The starting design is a 78-residue minibinder directed at a DUF397 domain-containing protein from Streptomyces. All structures and binding outcomes here come from prediction, and none has been measured.

Target: MAHERFHQGDGSARYEGPATVVFPDGREAAVIASLMLRLDPSTVPDFSYDRHSTWGGSLTLAGDDEVDLFDAAPGILRLPDGRVGSFMATSGPREAGCSGLGPAPFGQAWDH

Starting design: SYIYNVILPMEGGVKGFYVNNAKDAREIYEKYKDELSIRGLKRLIGLLEFFKEDADPEEKKRLEELIEEVKKRLEELQ

A model of the two together, with the target as the first chain:
């Protein structure tokens, strides 16, 4: 079950729930993600496209896949609703840190 | 600006880097090219490809050249 919370006032969001990691070779693995997104408005006063954000957290293999999450470098993280984001795994094999590359696949404030 | 936490395997272990842009990734390769392992080179190529996607045409050309250089180094080790 996916839980996503949005805090538009402070620019933070969390995602906890299932996701799919797509590896560079095209293999896929099911994971449970525990992620946080933080917007830092103090570094960019322009709030349209120039807002800076970082996202990341942890990923844990949900099944008995014989993959090493460390090979998700970069990987694509796909959420159940189809949203995707790129990331670098920071550890493995069955549990990995997740360092987001570019926009988060969750917590998107609607853009007006 | 964004800071990406990047872990790159070396021949003798792993090193972590905070990477802000393609210049940082280029500097890492130039400094550590003789120490980067096969896994480390593959991860660096992936990071460079990520930076290339949104680069302007001039920077894309430079990144393509660097990616080819790293791939040649990777082939030397395989």
């Amino acid at each position: 079950m996916a839980h996503e919370r949005f805090h538009q006032g402070d620019g933070s969001a969390r995602y906890e729930g299932p996701a799919t990691v797509v590896f560079p070779d095209g293999r896929e693995a099911a994971v449970i993600a525990s992620l946080m997104l933080r917007l830092d408005p103090s570094t960019v006063p322009d709030f349209s496209y120039d807002r800076h954000s970082t996202w990341g957290g942890s990923l844990t293999l949900a099944g008995d896949d014989e993959v090493d999450l460390f090979d998700a470098a970069p990987g694509i993280l796909r959420l159940p609703d189809g949203r995707v984001g790129s990331f670098m795994a920071t550890s493995g094999p069955r549990e990995a840190g997740c360092s987001g590359l570019g926009p988060a696949p969750f917590g998107q404030a609607w853009d007006h | 600006s964004y800071i990406y936490n990047v872990i790159l395997p070396m021949e003798g272990g792993v090193k972590g880097f905070y990477v802000n842009n393609a210049k940082d990734a280029r500097e890492i390769y130039e400094k550590y090219k003789d120490e980067l392992s096969i896994r480390g080179l593959k991860r660096l190529i992936g990071l460079l490809e990520f930076f290339k996607e949104d680069a302007d045409p001039e920077e894309k050309k430079r990144l393509e050249e660097l990616i080819e250089e790293v791939k040649k180094r990777l082939e030397e080790l395989q």

The binder meets the target through its N-terminal loop, first strand and second helix. In the loop, Ser1 hydrogen-bonds to target His52, and Tyr2 rests against His52 and Ser53. Along the strand, Tyr4 contacts target Leu101, Asn5 hydrogen-bonds to Ser99, Ile7 meets Phe70 and Thr90, and Pro9 lies against Phe70.

From the helix, Arg39 forms salt bridges with target Asp68 and Asp71 and leans on Phe70. Binder Arg43 hydrogen-bonds to the backbone of target Phe70 and Ala89 while lying against Phe70, Ala73 and Met88. Further along, binder Phe50 covers target Ser86 and Leu101. This sequence is the first working design.

## Design 1: R43W

R43W sharply reduces predicted binding. The binder's arginine both donates hydrogen bonds to the target backbone and lies along a nonpolar patch. Tryptophan is rigid and bulky, and probably cannot reach the backbone in the same way. The variant has no reliable placement on the target, so its contacts are unknown.

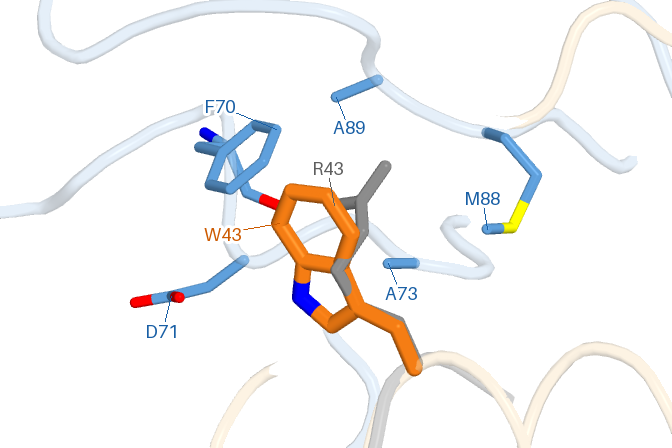
R43W overlaid on the earlier design's pose, with the old side chain gray, the new one orange, and target Phe70, Asp71, Ala73, Met88 and Ala89 blue. Only one of the repeated predictions is pictured each time, with dashes for its possible hydrogen bonds; the discussion ignores those that don't recur across predictions.

## Design 2: G46A

With G46A, the binder is far less likely to bind, by the model. Gly46, in the second helix, only grazes target Ala73 and Pro74, and the alanine variant cannot be positioned with confidence. Alanine normally suits a helix, so the likely problem is space: even a methyl group may hold the helix off the target.

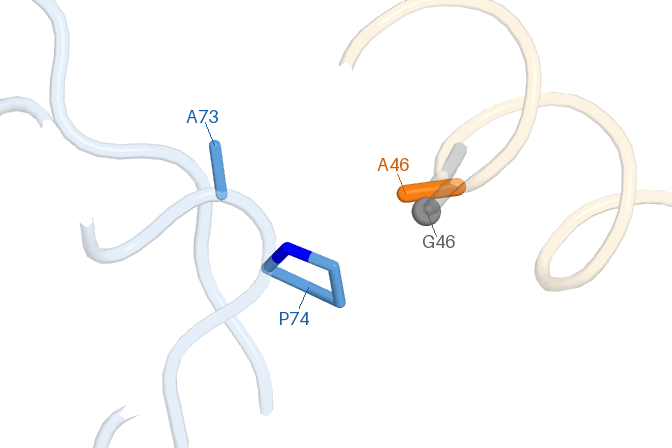
G46A beside target Ala73 and Pro74.

## Design 3: R43Q

Predicted affinity decreases with R43Q. Glutamine keeps the hydrogen bond to the backbone of target Phe70 and the contact with Ala73, but loses the bond to Ala89 and the packing against Phe70 and Met88. Elsewhere, binder Val6 gains contact with target Met88, while Ile7 leaves Phe70. The shorter, neutral amide appears to do only part of arginine's job.

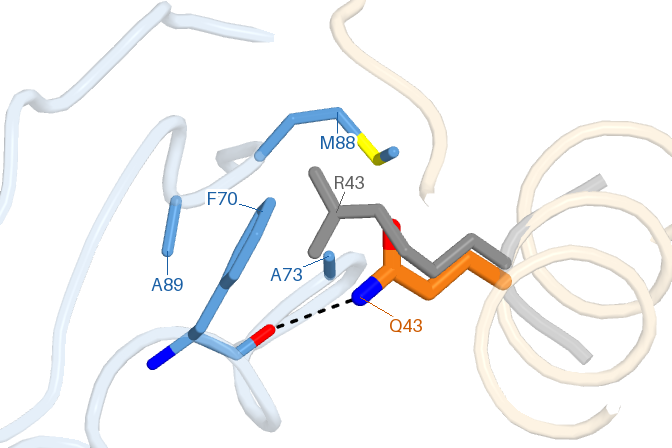
R43Q with target Phe70, Ala73, Met88 and Ala89.

## Design 4: F50I

F50I gives a poorer predicted binder. Isoleucine at this helix position touches target Pro74 but gives up the phenylalanine's contacts with Ser86 and Leu101. Both side chains are hydrophobic, which suggests that reach and a broad, flat face matter here.

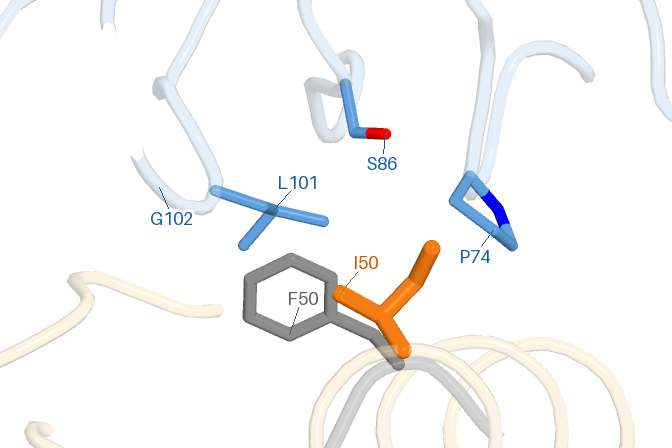
F50I with target Pro74, Ser86, Leu101 and Gly102.

## Design 5: R43K

R43K is predicted to weaken binding severely, and no dependable binding geometry emerges. Lysine preserves the positive charge, but its compact amino group probably cannot span the backbone of target Phe70 and Ala89 as arginine's planar guanidinium does. Charge alone seems insufficient.

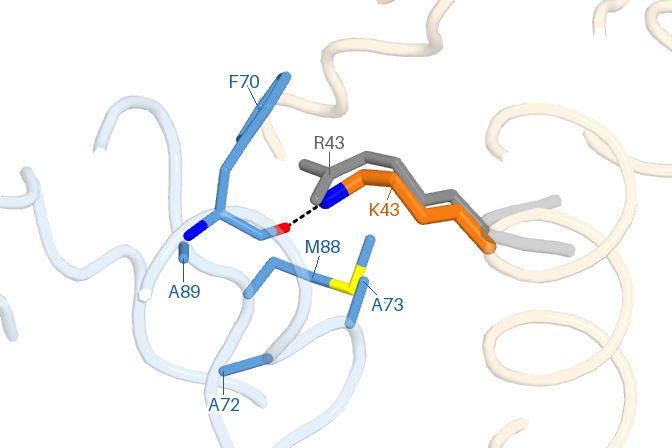
R43K near target Phe70, Ala72, Ala73, Met88 and Ala89.

## Design 6: R43L

Predicted binding is greatly reduced by R43L. Leucine could in principle suit the nonpolar surface of target Phe70, Ala73 and Met88, but its side chain has no hydrogen-bond donor. The model cannot settle on a placement, consistent with arginine's backbone bonds helping to anchor the helix.

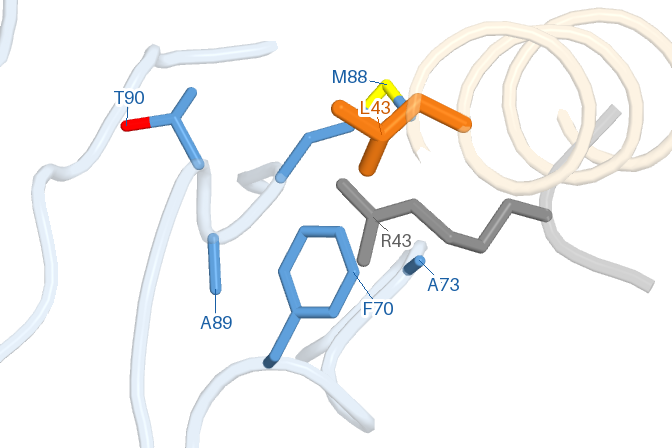
R43L near target Phe70, Ala73, Met88, Ala89 and Thr90.

## Design 7: Y2K, P9I and R43F

Together, Y2K, P9I and R43F make a much poorer predicted binder, whose position on the target is uncertain. They replace the tyrosine against target His52 and Ser53, the proline against Phe70, and the hydrogen-bonding arginine. Given the earlier results, losing Arg43 could be enough, but the individual effects cannot be separated.

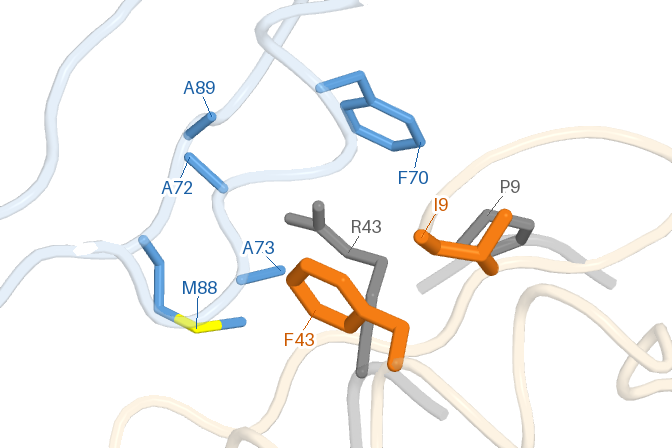
R43F and P9I overlaid on the earlier design's pose, with target Phe70, Ala72, Ala73, Met88 and Ala89.

## Design 8: R43Y

Predicted affinity falls steeply with R43Y, again without a trustworthy model of the complex. Tyrosine offers both a ring and a hydrogen-bond donor, but its rigidly held hydroxyl is probably a poor substitute for a guanidinium on a flexible chain. The target backbone at Phe70 and Ala89 appears to need a particular donor geometry.

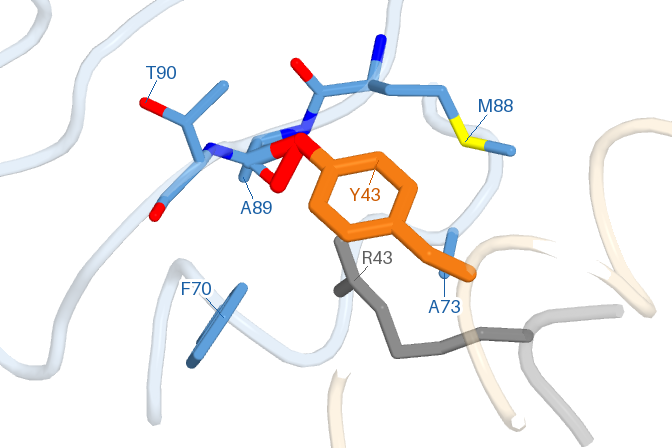
R43Y near target Phe70, Ala73, Met88, Ala89 and Thr90.

## Design 9: Y4D, R43Q and G46P

The combination of Y4D, R43Q and G46P is much less likely to bind, by the model, and its contacts cannot be assigned. R43Q alone was less damaging, so the other substitutions probably add to the loss. Aspartate puts a charge where Tyr4 met hydrophobic target Leu101. Proline could distort the helix or crowd target Ala73 and Pro74.

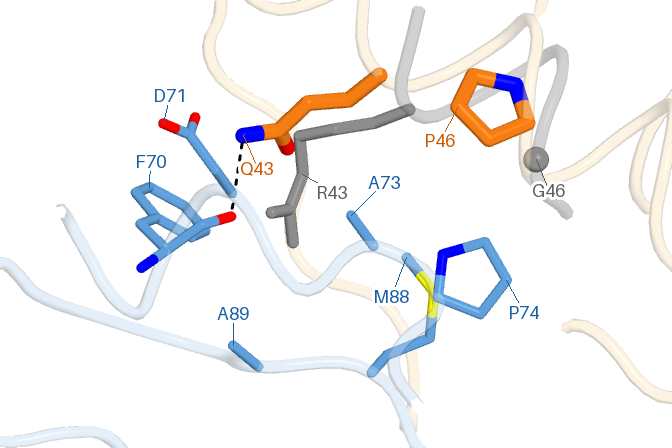
R43Q and G46P with target Phe70, Asp71, Ala73, Pro74, Met88 and Ala89.

## Design 10: F50W

F50W is predicted to strengthen binding substantially. Tryptophan retains the phenylalanine's contacts with target Ser86 and Leu101 and extends to Gly102. Glycine has no side chain, leaving backbone that a flat ring can approach closely. Together with the isoleucine result, this suggests the site rewards a broad aromatic surface. This becomes the working design.

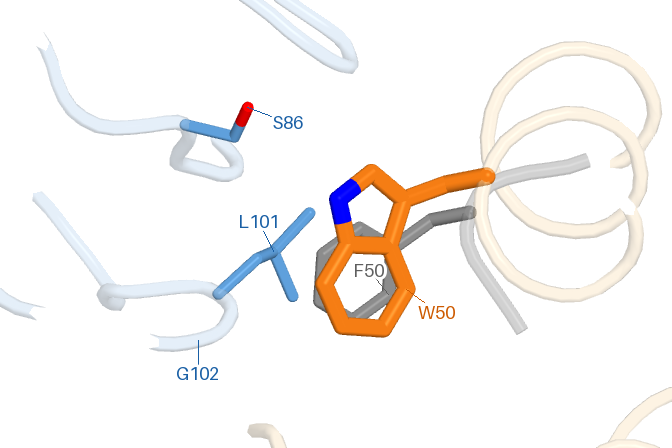
F50W against target Ser86, Leu101 and Gly102.

## Design 11: S1P

S1P leaves predicted binding essentially unchanged. Although Ser1 bonded to target His52 in the starting design, it has no persistent target contact in the working design, and neither does proline. The binder's first residue seems to contribute little in this setting, and serine is kept.

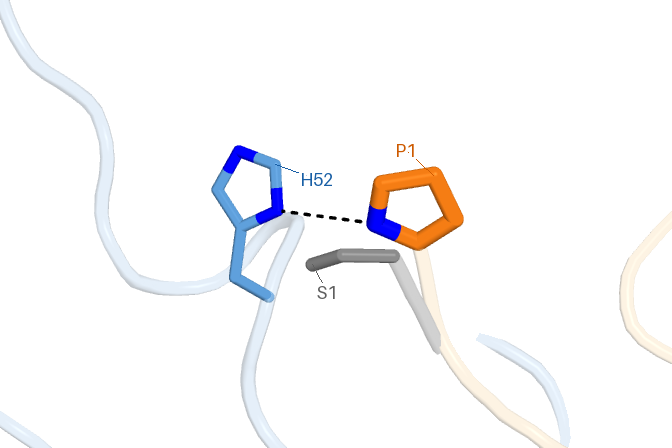
S1P near target His52.

## Design 12: I3L, Y18D and L47V

With I3L, Y18D and L47V, predicted affinity decreases markedly. The binder shifts, and Leu3 meets target Tyr49 and Asp50, whereas Ile3 lay against Arg51 and made a backbone hydrogen bond with Ser53. Binder Tyr2 also loses target Thr54, and Tyr4 loses Leu101.

Val47 contacts target Met88, where Leu47 had only brushed Pro74. Position 18, in the binder's second strand, has no lasting target contact with either side chain. The rearranged N-terminal segment may explain the loss, but no single substitution can be blamed.

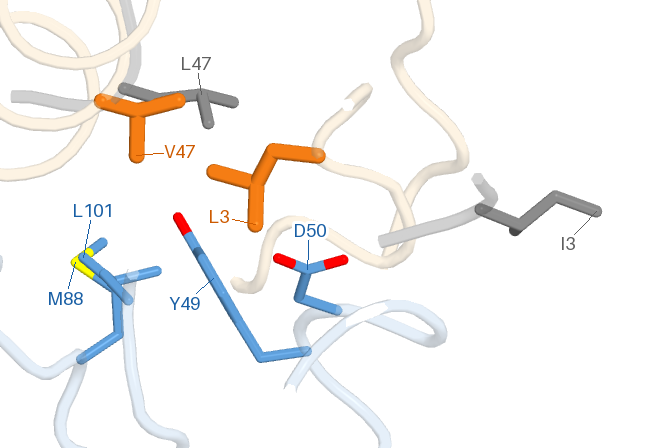
I3L and L47V, with the old binder overlaid on the new pose, beside target Tyr49, Asp50, Met88 and Leu101.

## Design 13: G46K

G46K strongly reduces predicted binding and leaves the binder's placement unresolved. It introduces a long, charged side chain where glycine sits close to target Ala73 and Pro74. As with alanine, the simplest inference is that there is too little room.

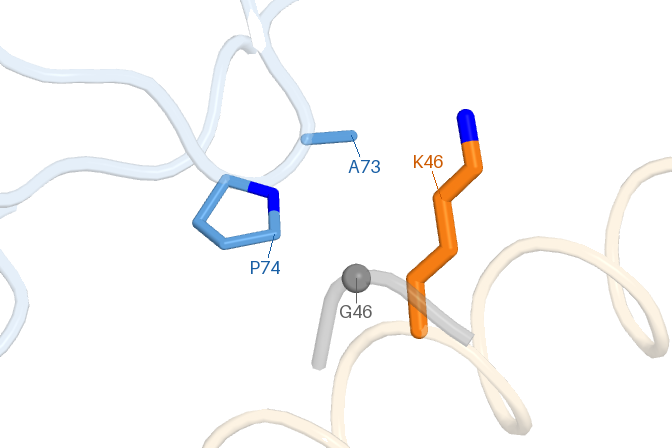
G46K beside target Ala73 and Pro74.

## Design 14: V6S

Predicted binding is improved by V6S. At this position in the first strand, valine and serine both make only marginal contact with target Met88, so local packing does not explain the gain. The binder shifts, however: Leu47 now rests against target Met88 and Leu101, and Trp50 hydrogen-bonds to Ser86, while Tyr4 loses Leu101. The benefit may come from this reseating of the helix. V6S joins F50W in the working design.

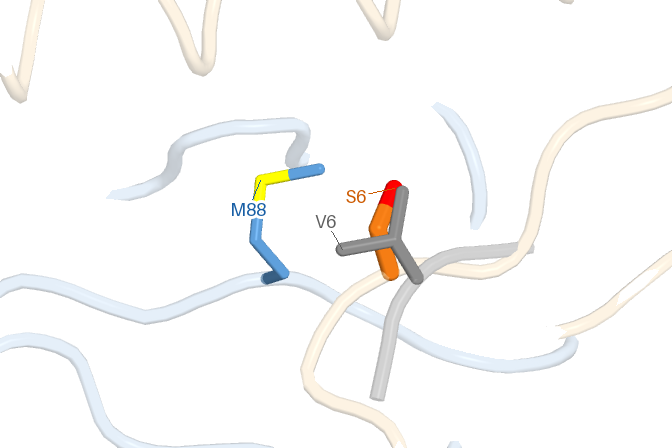
V6S beside target Met88.

## Design 15: I7P

I7P is predicted to weaken binding. Proline contacts target Phe70 and Thr90 just as isoleucine does, but the binder moves, and Leu47 loses target Leu101 while Trp50 loses its hydrogen bond to Ser86. Proline's constrained backbone may, in this sequence, disturb the seating gained with V6S. The substitution is not adopted.

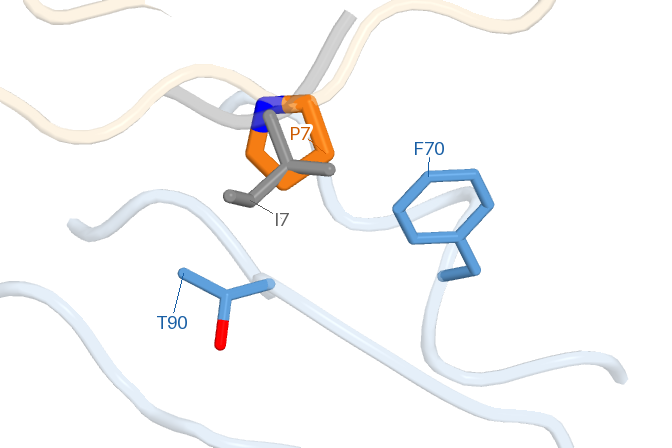
I7P against target Phe70 and Thr90.

## Design 16: S6V, I7P and N21F

Combining S6V, I7P and N21F yields a better predicted binder. The restored Val6 sits against target Met88, which serine only skimmed, and Pro7 keeps the contacts with Phe70 and Thr90. Position 21, in the first helix, makes no consistent target contact as asparagine or phenylalanine.

The binder shifts again. Tyr2 gains target Arg51 and His52, and Tyr4 gains Met88, while Arg39 loses Phe70 and Leu47 loses Leu101. Since I7P alone was unfavorable, its effect may depend on the accompanying changes, but their separate roles are unresolved. All three substitutions are carried forward.

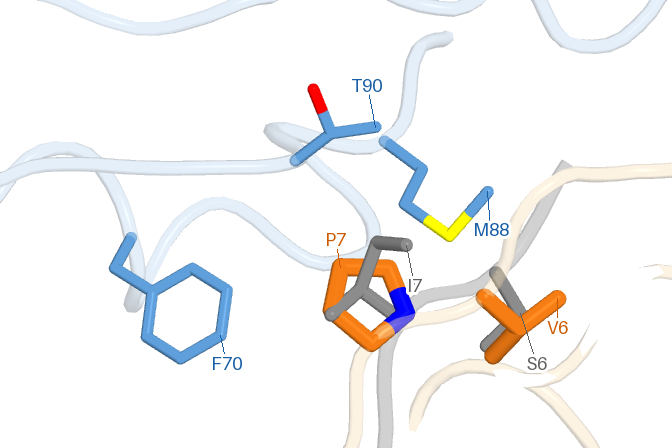
I7P and S6V with target Phe70, Met88 and Thr90.

## The resulting interface

Design 16 is the best predicted binder overall. It differs from the start by I7P, N21F and F50W, with much higher predicted affinity and a confidently modelled interface.

Final design: SYIYNVPLPMEGGVKGFYVNFAKDAREIYEKYKDELSIRGLKRLIGLLEWFKEDADPEEKKRLEELIEEVKKRLEELQ

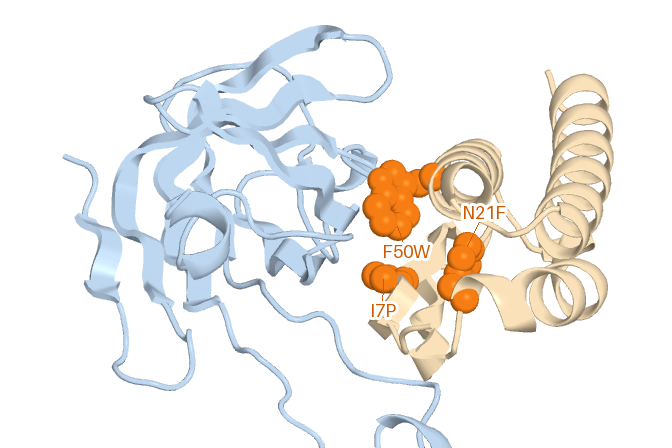
The whole final complex, with the target pale blue, the binder pale orange, and side chains that differ from the start as orange spheres.

The predictions favor a binder helix with arginine at 43, glycine at 46 and tryptophan at 50. Arg43 combines hydrogen bonds to the backbone of target Phe70 and Ala89 with nonpolar packing, and no tested replacement matches it. Gly46 appears to allow close approach to target Ala73 and Pro74. Trp50 covers target Pro74, Ser86, Leu101 and Gly102 and hydrogen-bonds to Ser86. Binder Arg39 pairs with target Asp68 and Asp71, although it was never varied.

Around this core, the final model places nonpolar and aromatic side chains over target Phe70 (binder Pro7, Pro9 and Val14) and Met88 (binder Tyr4, Val6 and Leu47). The N-terminal loop makes backbone hydrogen bonds with target Arg51, and binder Tyr18 bonds to His52. Preferences at binder positions 6 and 7 seem to depend on context, so these are best assessed together. The predictions argue against replacing Arg43, even with lysine, adding a side chain at 46, or trading the aromatic ring at 50 for a smaller branched group.